# Side-chain swaps in a nanobody against shikimate kinase

Target, shikimate kinase from an unclassified Helicobacter: MKNIVLIGFMGSGKTTIGAHLAKYTGSYLIDTDMLIATQNSQSIKSIFENYGEEYFRKLEAHFIEWAQKSIQNAIIATGGGMPIYNQVKNMGKVFYLKIDFEAIQKRLTQAELASRPLFSNVQKTYELYKCRQDLYAQSADIVIEANQPIDKIVLEILKHTL

Starting nanobody, numbered sequentially along the chain: EVQLVESGGGLVQPGGSLRLSCAASGFPISLYEMAWFRQAPGKEREGVSGISAGGSSTYYADSVKGRFTISSDNAKNTVYLQMNSLRPEDTAVYYCARDNFFVDSDGGISSLYYWGKGTLVTVSS

In silico complex, binder last:
Amino acid sequence: MKNIVLIGFMGSGKTTIGAHLAKYTGSYLIDTDMLIATQNSQSIKSIFENYGEEYFRKLEAHFIEWAQKSIQNAIIATGGGMPIYNQVKNMGKVFYLKIDFEAIQKRLTQAELASRPLFSNVQKTYELYKCRQDLYAQSADIVIEANQPIDKIVLEILKHTL
Amino acid sequence: EVQLVESGGGLVQPGGSLRLSCAASGFPISLYEMAWFRQAPGKEREGVSGISAGGSSTYYADSVKGRFTISSDNAKNTVYLQMNSLRPEDTAVYYCARDNFFVDSDGGISSLYYWGKGTLVTVSS
């Protein structure tokens, strides 16, 4: 069985939907950001701050190369940048969890809202969301509307995996 | 290797114009917010202008609105700052920057700029 690969912007439910999928299929969820952070004994934010974004993108590329060779029958929830900088189809069947920005905006924390760069964090997030929508669609085998109850999303994904 | 190389700085009289260029390599500028910052002697580095990832939105500090225009050329992987009606207070080192904006799966947000080397703009008679 091919791996089920979930892509999409933050707040699209990749990890939550992935956990439900793993339970229904008797499989295991791999959250790529969590795995990379654990293996490096620091948060993704700390990796960016200490080593830079290009270093983190190399860690993602290494995961994809390893997963292509070594992993089957898994649910893989990807970080939001992984499909932008890498070819995620190498890991399995790719599902894009498409969600409206309004749902993402509701998930932003008050601490994140308090930042005051040249642009607000909400506006930066919206511009990134717009920029990435087509890229996610191009990287996916199937687009899933994620503005639905979790059970409905899970059944729709399983329908495509037989 | 990621590089940002600014050019187009120099000495100009008040009321004059300059066009700064920022040639980027190692990444496509269309995937990132790109910005211009400046630092005058004895002052903190300040934001001047920005262009969003994908290029759909532009932003300007109040002090430069109507005088400066940011633009990008994705085919040349280059960001520009057209500076018109220059004033002595525009004298500064101008830096091109890429925003390494990241949102992790936990909703954490990081914004760290990758800086160019800067180009000096001097506005004086």

All structures and binding outcomes here are computed predictions, not experimental measurements.

## Design 1: Leu112Thr

Leu112Thr, in CDR3, is predicted to be advantageous. Leucine lies against the target's helical Phe48 and Glu49, whereas threonine only grazes Glu49, and the nanobody's Arg98 loses its salt bridge to target Glu53. A smaller, polar residue may sit more comfortably beside a carboxylate, but the contacts do not explain the gain. This design becomes the parent sequence, the running best on which swaps are made and judged.

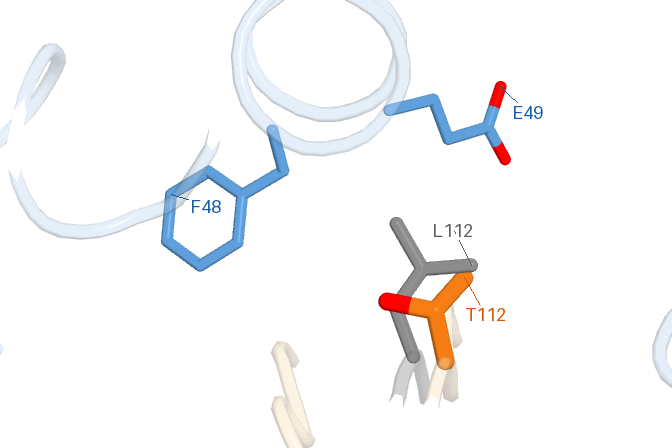
Leu112Thr beside target Phe48 and Glu49, with the old side chain gray, the new one orange and target residues blue. Dashes in these pictures mark polar contacts in a single prediction; the description keeps to bonds found in a majority of the models.

## Design 2: Ser110Gln

The CDR3 swap Ser110Gln is predicted to be damaging. Serine rests on target Lys45, and the longer glutamine keeps that contact while also reaching Glu49. The added contact may not repay the cost of confining a flexible side chain. Ser110 stays.

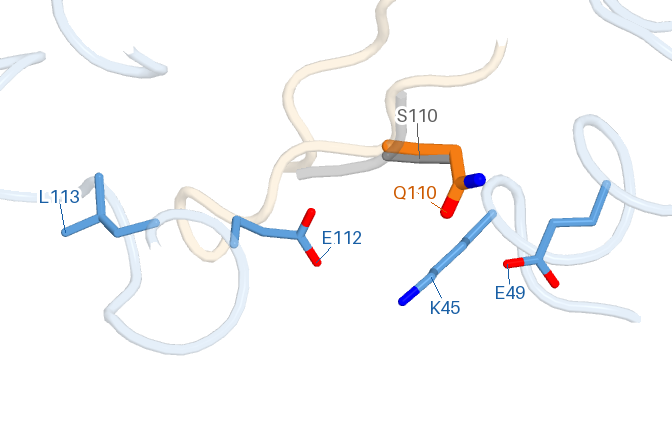
Ser110Gln near target Lys45, Glu49, Glu112 and Leu113.

## Design 3: Phe101Thr/Ile109Pro

Together, Phe101Thr/Ile109Pro in CDR3 are predicted to be severely damaging. In the parent, Phe101 covers target Lys124 and Thr125 and Ile109 meets target Asn121, but the variant cannot be placed reliably. Threonine removes a broad aromatic surface and proline restricts the loop backbone, so either could be responsible. Neither is kept.

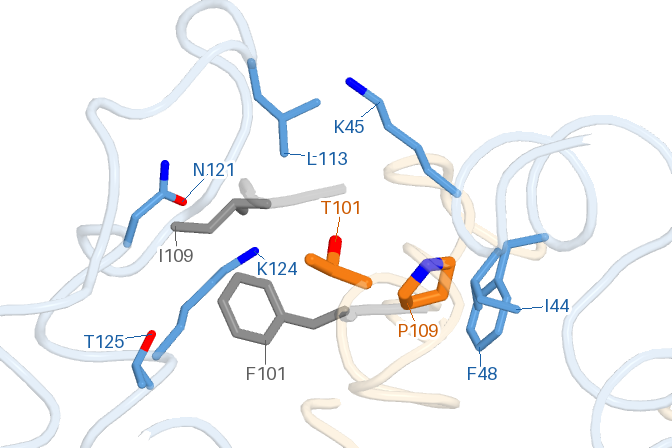
Phe101Thr/Ile109Pro laid onto the parent's pose, with target residues including Asn121, Lys124 and Thr125.

## Design 4: Tyr32Ala

On its own, Tyr32Ala in CDR1 is predicted to be highly damaging. The tyrosine both packs against and hydrogen-bonds to target Glu53 and Tyr85. Alanine has neither ring nor hydroxyl, and no dependable binding mode emerges. This suggests that Tyr32 anchors the interface, and it remains.

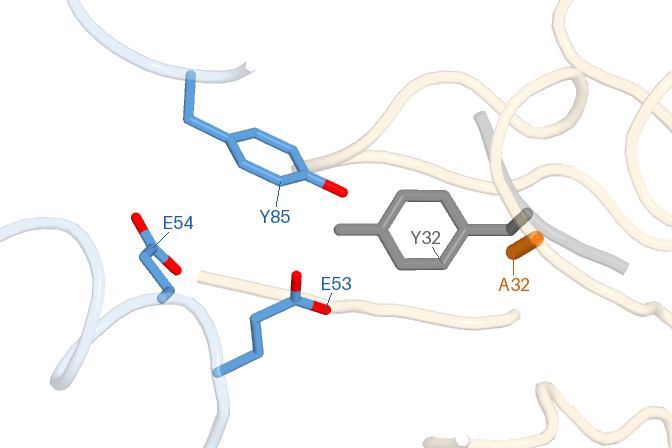
Tyr32Ala with target Glu53, Glu54 and Tyr85.

## Design 5: Phe102Tyr

Phe102Tyr is predicted to be tolerated, with essentially no change. Either ring at this CDR3 position sits against the target's hydrophobic Ile44 and Phe48, and the added hydroxyl finds no hydrogen-bond partner on the target in this model. The parent sequence keeps phenylalanine.

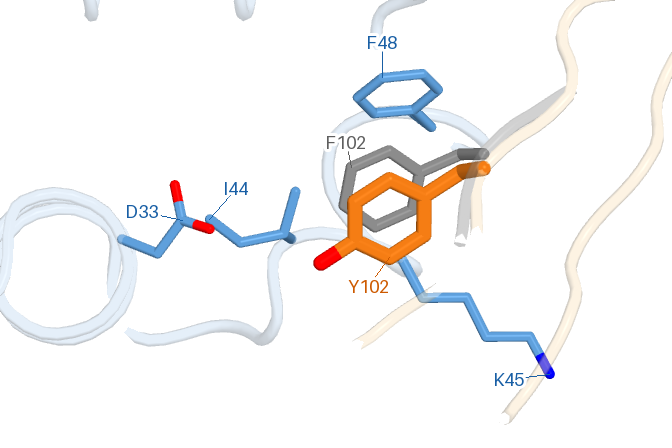
Phe102Tyr among target Asp33, Ile44, Lys45 and Phe48.

## Design 6: Phe101Tyr/Ser110Thr

The CDR3 pair Phe101Tyr/Ser110Thr is predicted to be advantageous. Tyr101 preserves the ring's packing on target Lys124 and Thr125 and adds hydrogen bonds to Thr125 and the backbone of Asn121. Thr110 meets target Lys45 as serine did, and the nanobody's Arg98 regains its salt bridge to Glu53. The new hydrogen bonds are a plausible cause, though the swaps are not separated here. Both enter the parent sequence.

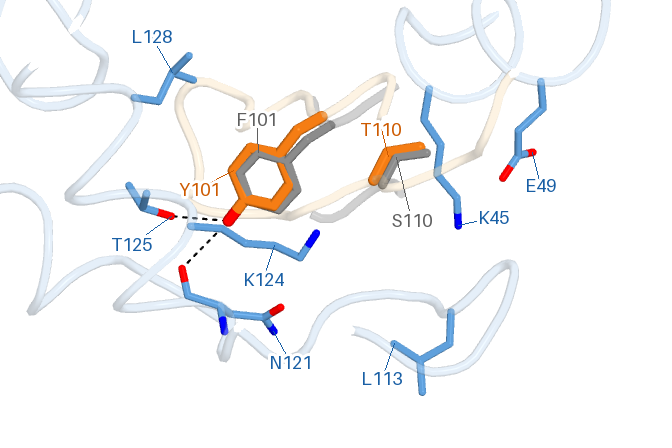
Phe101Tyr/Ser110Thr with target residues including Lys45, Asn121, Lys124 and Thr125.

## Design 7: Tyr101Phe/Ile109Thr

Combined, Tyr101Phe/Ile109Thr are predicted to be tolerated, performing about as well as the parent. Phe101 retains the packing but gives up both hydrogen bonds, while Thr109 adds one to target Asn121, which isoleucine only touches. Target Lys124 gains a hydrogen bond from the nanobody's Ser111 and loses a salt bridge with its Glu33. These gains and losses may cancel, and the parent is unchanged.

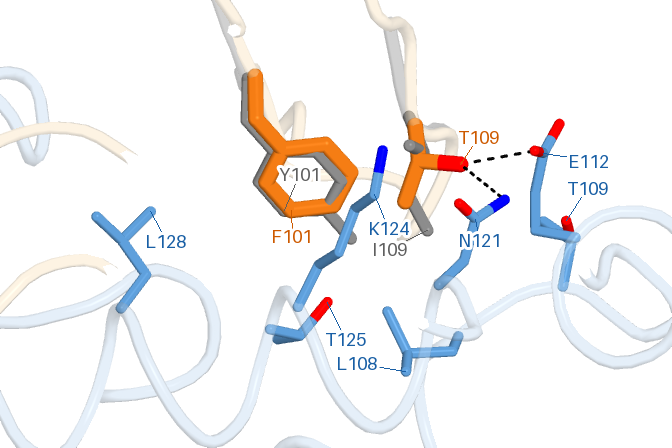
Tyr101Phe/Ile109Thr near target Leu108, Asn121, Lys124 and Thr125.

## Design 8: Tyr101Thr/Ile109Pro

Tyr101Thr/Ile109Pro is predicted to be severely damaging. The parent's contacts with target Asn121, Lys124 and Thr125 give way to an uncertain placement, echoing design 3. Threonine offers a hydroxyl but lacks tyrosine's reach and flat face, although proline could equally be at fault. The pair is discarded.

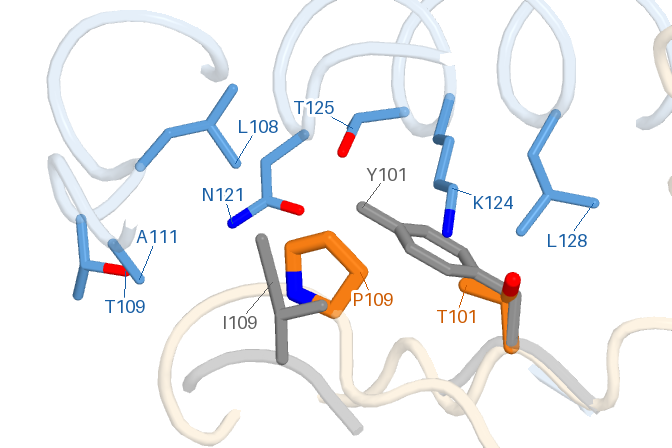
Tyr101Thr/Ile109Pro with target residues including Asn121, Lys124, Thr125 and Leu128.

## Design 9: Ser111Asn/Thr112Ser

The neighboring CDR3 swaps Ser111Asn/Thr112Ser are predicted to be damaging. Ser111 skims target Leu113 and Lys124, whereas asparagine settles on Leu113. Ser112 lacks even threonine's light contact with target Glu49. The nanobody also loses salt bridges from Glu33 to target Lys124 and from Arg98 to target Glu53, hinting at a wider shift. Neither swap is retained.

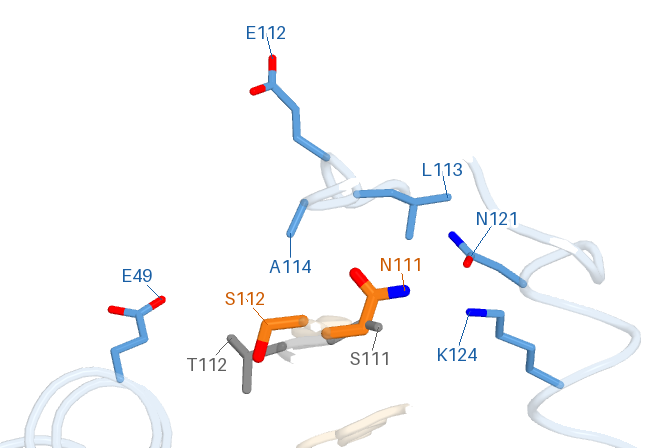
Ser111Asn/Thr112Ser near target Glu49, Leu113 and Lys124.

## Design 10: Tyr101His/Thr112His

Introducing Tyr101His/Thr112His is predicted to be highly damaging. No convincing complex forms, so the histidines' contacts are unknown. At 101, the shorter, more polar ring may fail to reproduce tyrosine's fit against target Asn121, Lys124 and Thr125. At 112, it adds bulk where threonine just brushes target Glu49. Either could matter, and the parent stands.

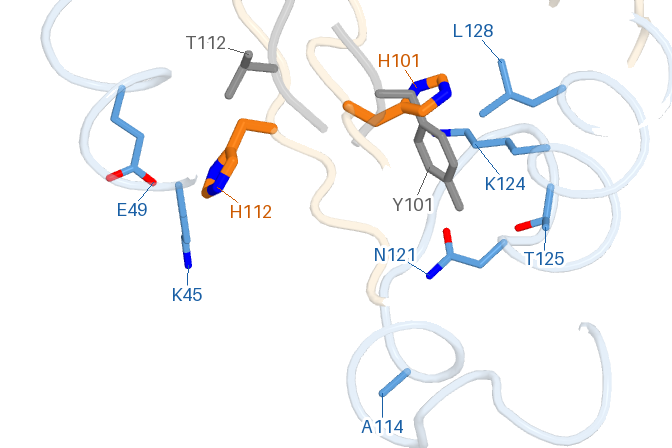
Tyr101His/Thr112His with target residues including Glu49, Asn121, Lys124 and Thr125.

## Design 11: Tyr113Phe

Removing a CDR3 hydroxyl through Tyr113Phe is predicted to be damaging. Tyrosine lightly touches target Arg116, Leu118 and Lys124, while phenylalanine only grazes Ser115. The hydroxyl may suit these partly charged surroundings, but such faint contacts leave the reason unclear. Tyr113 is kept.

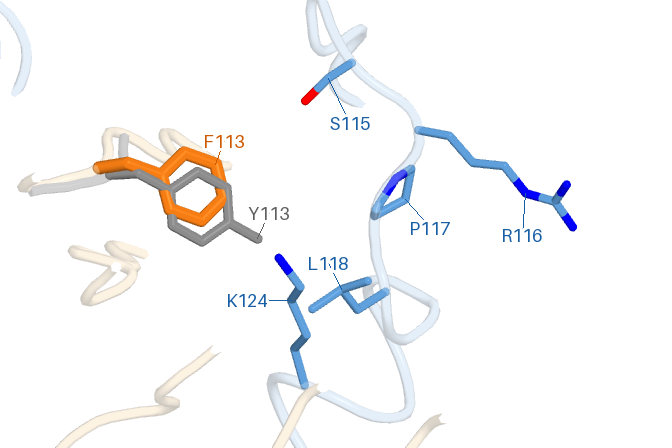
Tyr113Phe beside target Ser115, Arg116, Pro117, Leu118 and Lys124.

## Design 12: Leu31Trp/Gly54Phe

Leu31Trp/Gly54Phe, spanning CDR1 and CDR2, is predicted to be severely damaging. In the parent, Leu31 fits against target Ile84 and Tyr85, and Gly54 lies at the edge of contact with target Cys131. With large rings at both positions, the nanobody finds no reliable orientation. Crowding against these helices is a likely reason, though the fault cannot be assigned to one swap. Both are dropped.

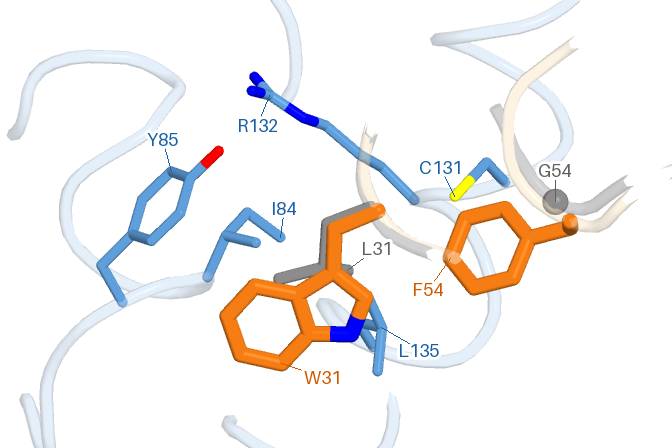
Leu31Trp/Gly54Phe laid onto the parent's pose, with target Ile84, Tyr85, Cys131, Arg132 and Leu135.

## Design 13: Asn100Asp

Although it scarcely alters shape, Asn100Asp in CDR3 is predicted to be highly damaging. The neutral asparagine lies against target Phe48 and Glu53, while the aspartate variant yields no trustworthy pose. A negative charge here would probably repel Glu53 and be costly to bury beside Phe48. Asn100 remains.

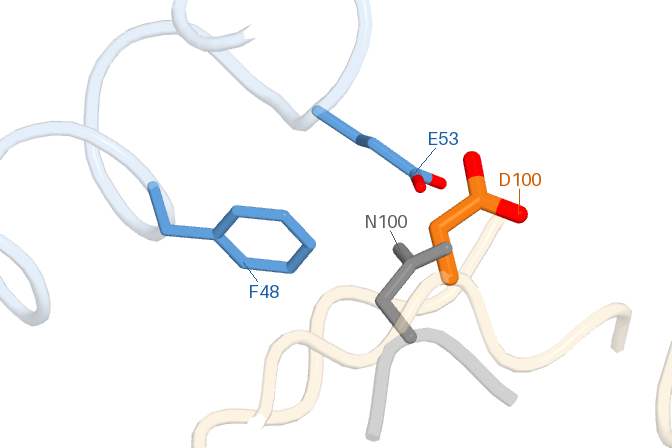
Asn100Asp next to target Phe48 and Glu53.

## Design 14: Ser111His/Tyr113Trp

For Ser111His/Tyr113Trp, the effect is predicted to be strongly damaging. Two glancing CDR3 contacts become firmer, with His111 on target Ser115 and Trp113 on Ser115 and Leu118. The nanobody's framework Phe37 also meets target Arg116, while its Arg98 loses the salt bridge to Glu53. The larger rings may displace this target loop, so that extra packing comes with a poorer overall fit. The pair is not adopted.

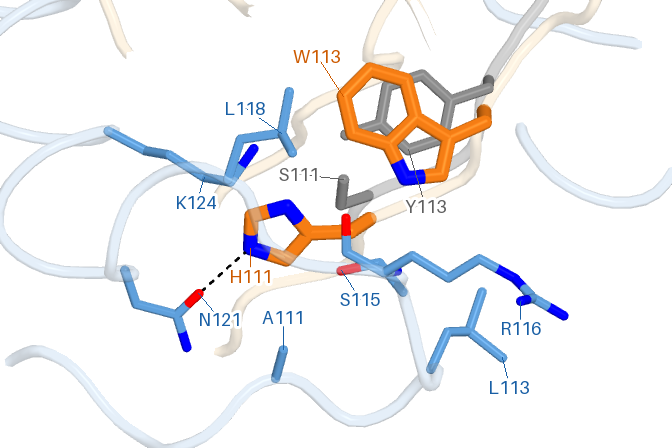
Ser111His/Tyr113Trp near target Leu113, Ser115, Arg116 and Leu118.

## Design 15: Phe102Tyr/Ile109Thr

Paired, Phe102Tyr/Ile109Thr are predicted to be advantageous. Tyr102 keeps the packing on target Ile44 and Phe48 and now hydrogen-bonds to target Asp33. The nanobody's Thr109 rests on Asn121 as isoleucine did, its Thr112 settles against Glu49, and its Arg98 loses the bridge to Glu53. Phe102Tyr alone made no difference in an earlier parent, so the gain may come from Thr109 or depend on the combination. Both swaps join the parent sequence.

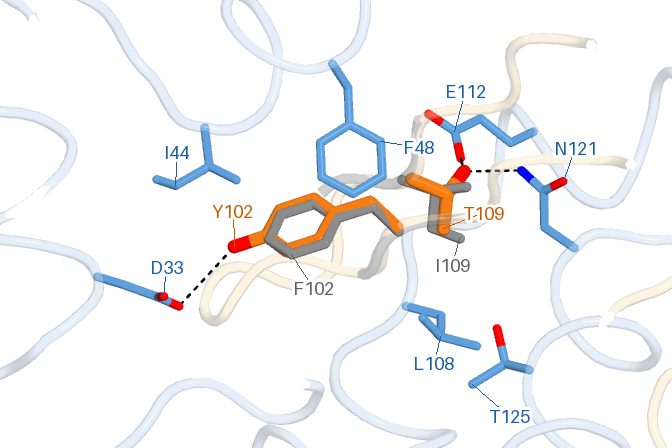
Phe102Tyr/Ile109Thr with target residues including Asp33, Ile44, Phe48 and Asn121.

## Design 16: Leu31Val/Gly54Ser

Leu31Val/Gly54Ser is predicted to be severely damaging. The shorter valine loses leucine's packing on target Ile84 and merely brushes Tyr85. Ser54 gains a hydrogen bond to target Glu127 in place of glycine's slight contact with Cys131, and the nanobody's Ala53 comes off Cys131. An exposed hydrogen bond may be poor compensation for lost hydrophobic packing, or position 54 may need glycine's backbone freedom. The parent is retained.

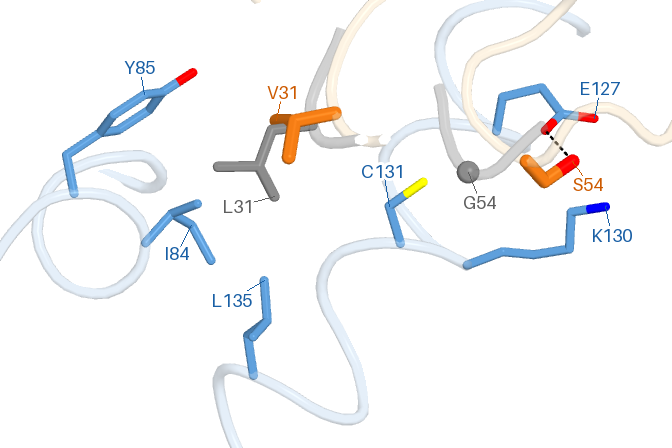
Leu31Val/Gly54Ser near target Ile84, Tyr85, Glu127 and Cys131.

## Design 17: Ser30Arg

The CDR1 swap Ser30Arg is predicted to be advantageous. Serine and arginine alike make only marginal contact with target Cys131. Elsewhere, the nanobody's Ser57 gains a hydrogen bond to target Gln123 and its Ala53 loses packing on Cys131. Arginine forms no salt bridge, so its own contacts do not explain the benefit. The swap is carried forward.

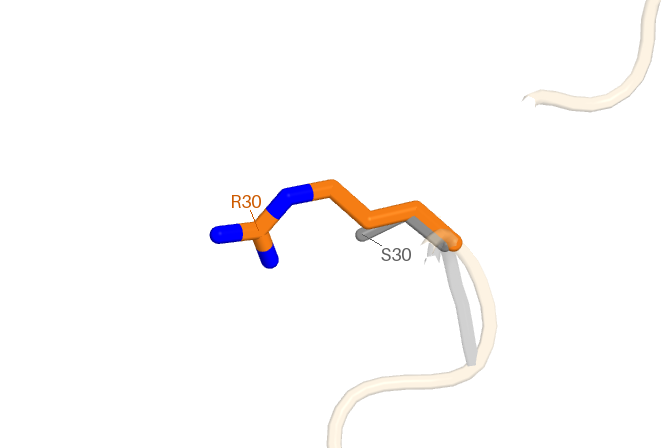
Ser30Arg, with no target residue close enough to be drawn.

## The final nanobody

Design 17 is the best overall. It carries Ser30Arg/Phe101Tyr/Phe102Tyr/Ile109Thr/Ser110Thr/Leu112Thr, has a confidently modelled interface and is predicted to bind far better than the starting nanobody.

Final sequence: EVQLVESGGGLVQPGGSLRLSCAASGFPIRLYEMAWFRQAPGKEREGVSGISAGGSSTYYADSVKGRFTISSDNAKNTVYLQMNSLRPEDTAVYYCARDNYYVDSDGGTTSTYYWGKGTLVTVSS

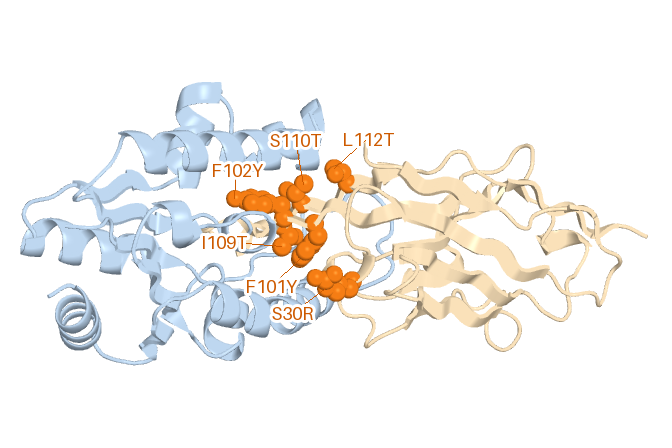
The final complex, with the target pale blue, the nanobody pale orange and side chains that differ from the start shown as orange spheres.

## What this target wants from a binder

The predictions favor aromatic side chains against the target's helices, ideally with a hydroxyl that reaches a polar partner. The nanobody's Tyr32 engages Glu53 and Tyr85, its Tyr101 engages Asn121, Lys124 and Thr125, and its Tyr102 covers Ile44 and Phe48 while bonding to Asp33. Phenylalanine is also workable at 101 and 102, whereas the nanobody's more peripheral position 113 prefers tyrosine to phenylalanine.

Around these rings, the models favor leucine at nanobody position 31 against Ile84, glycine at 54, neutral asparagine at 100, serine at 111 and compact threonines at 109, 110 and 112. Several of these preferences rest only on paired swaps. Arginine at 30 helps for unclear reasons.

The final model also has salt bridges from the nanobody's Glu33 and Asp99 to target Lys124 and from its Arg98 to target Glu54, plus hydrogen bonds from CDR2 serines 56 and 57 to target Glu127. None of these nanobody residues is swapped, so their importance is untested. The bridge from Arg98 to target Glu53 appears dispensable.

The predictions argue against stripping the ring from nanobody position 32, placing a negative charge at 100, or putting glutamine at 110. They also disfavor threonine at 101 with proline at 109, histidines at both 101 and 112, and the tested pairs that resize 31 and 54 or enlarge 111. Added contact alone is a poor guide, since several designs that touch more of the target locally are predicted to bind less well.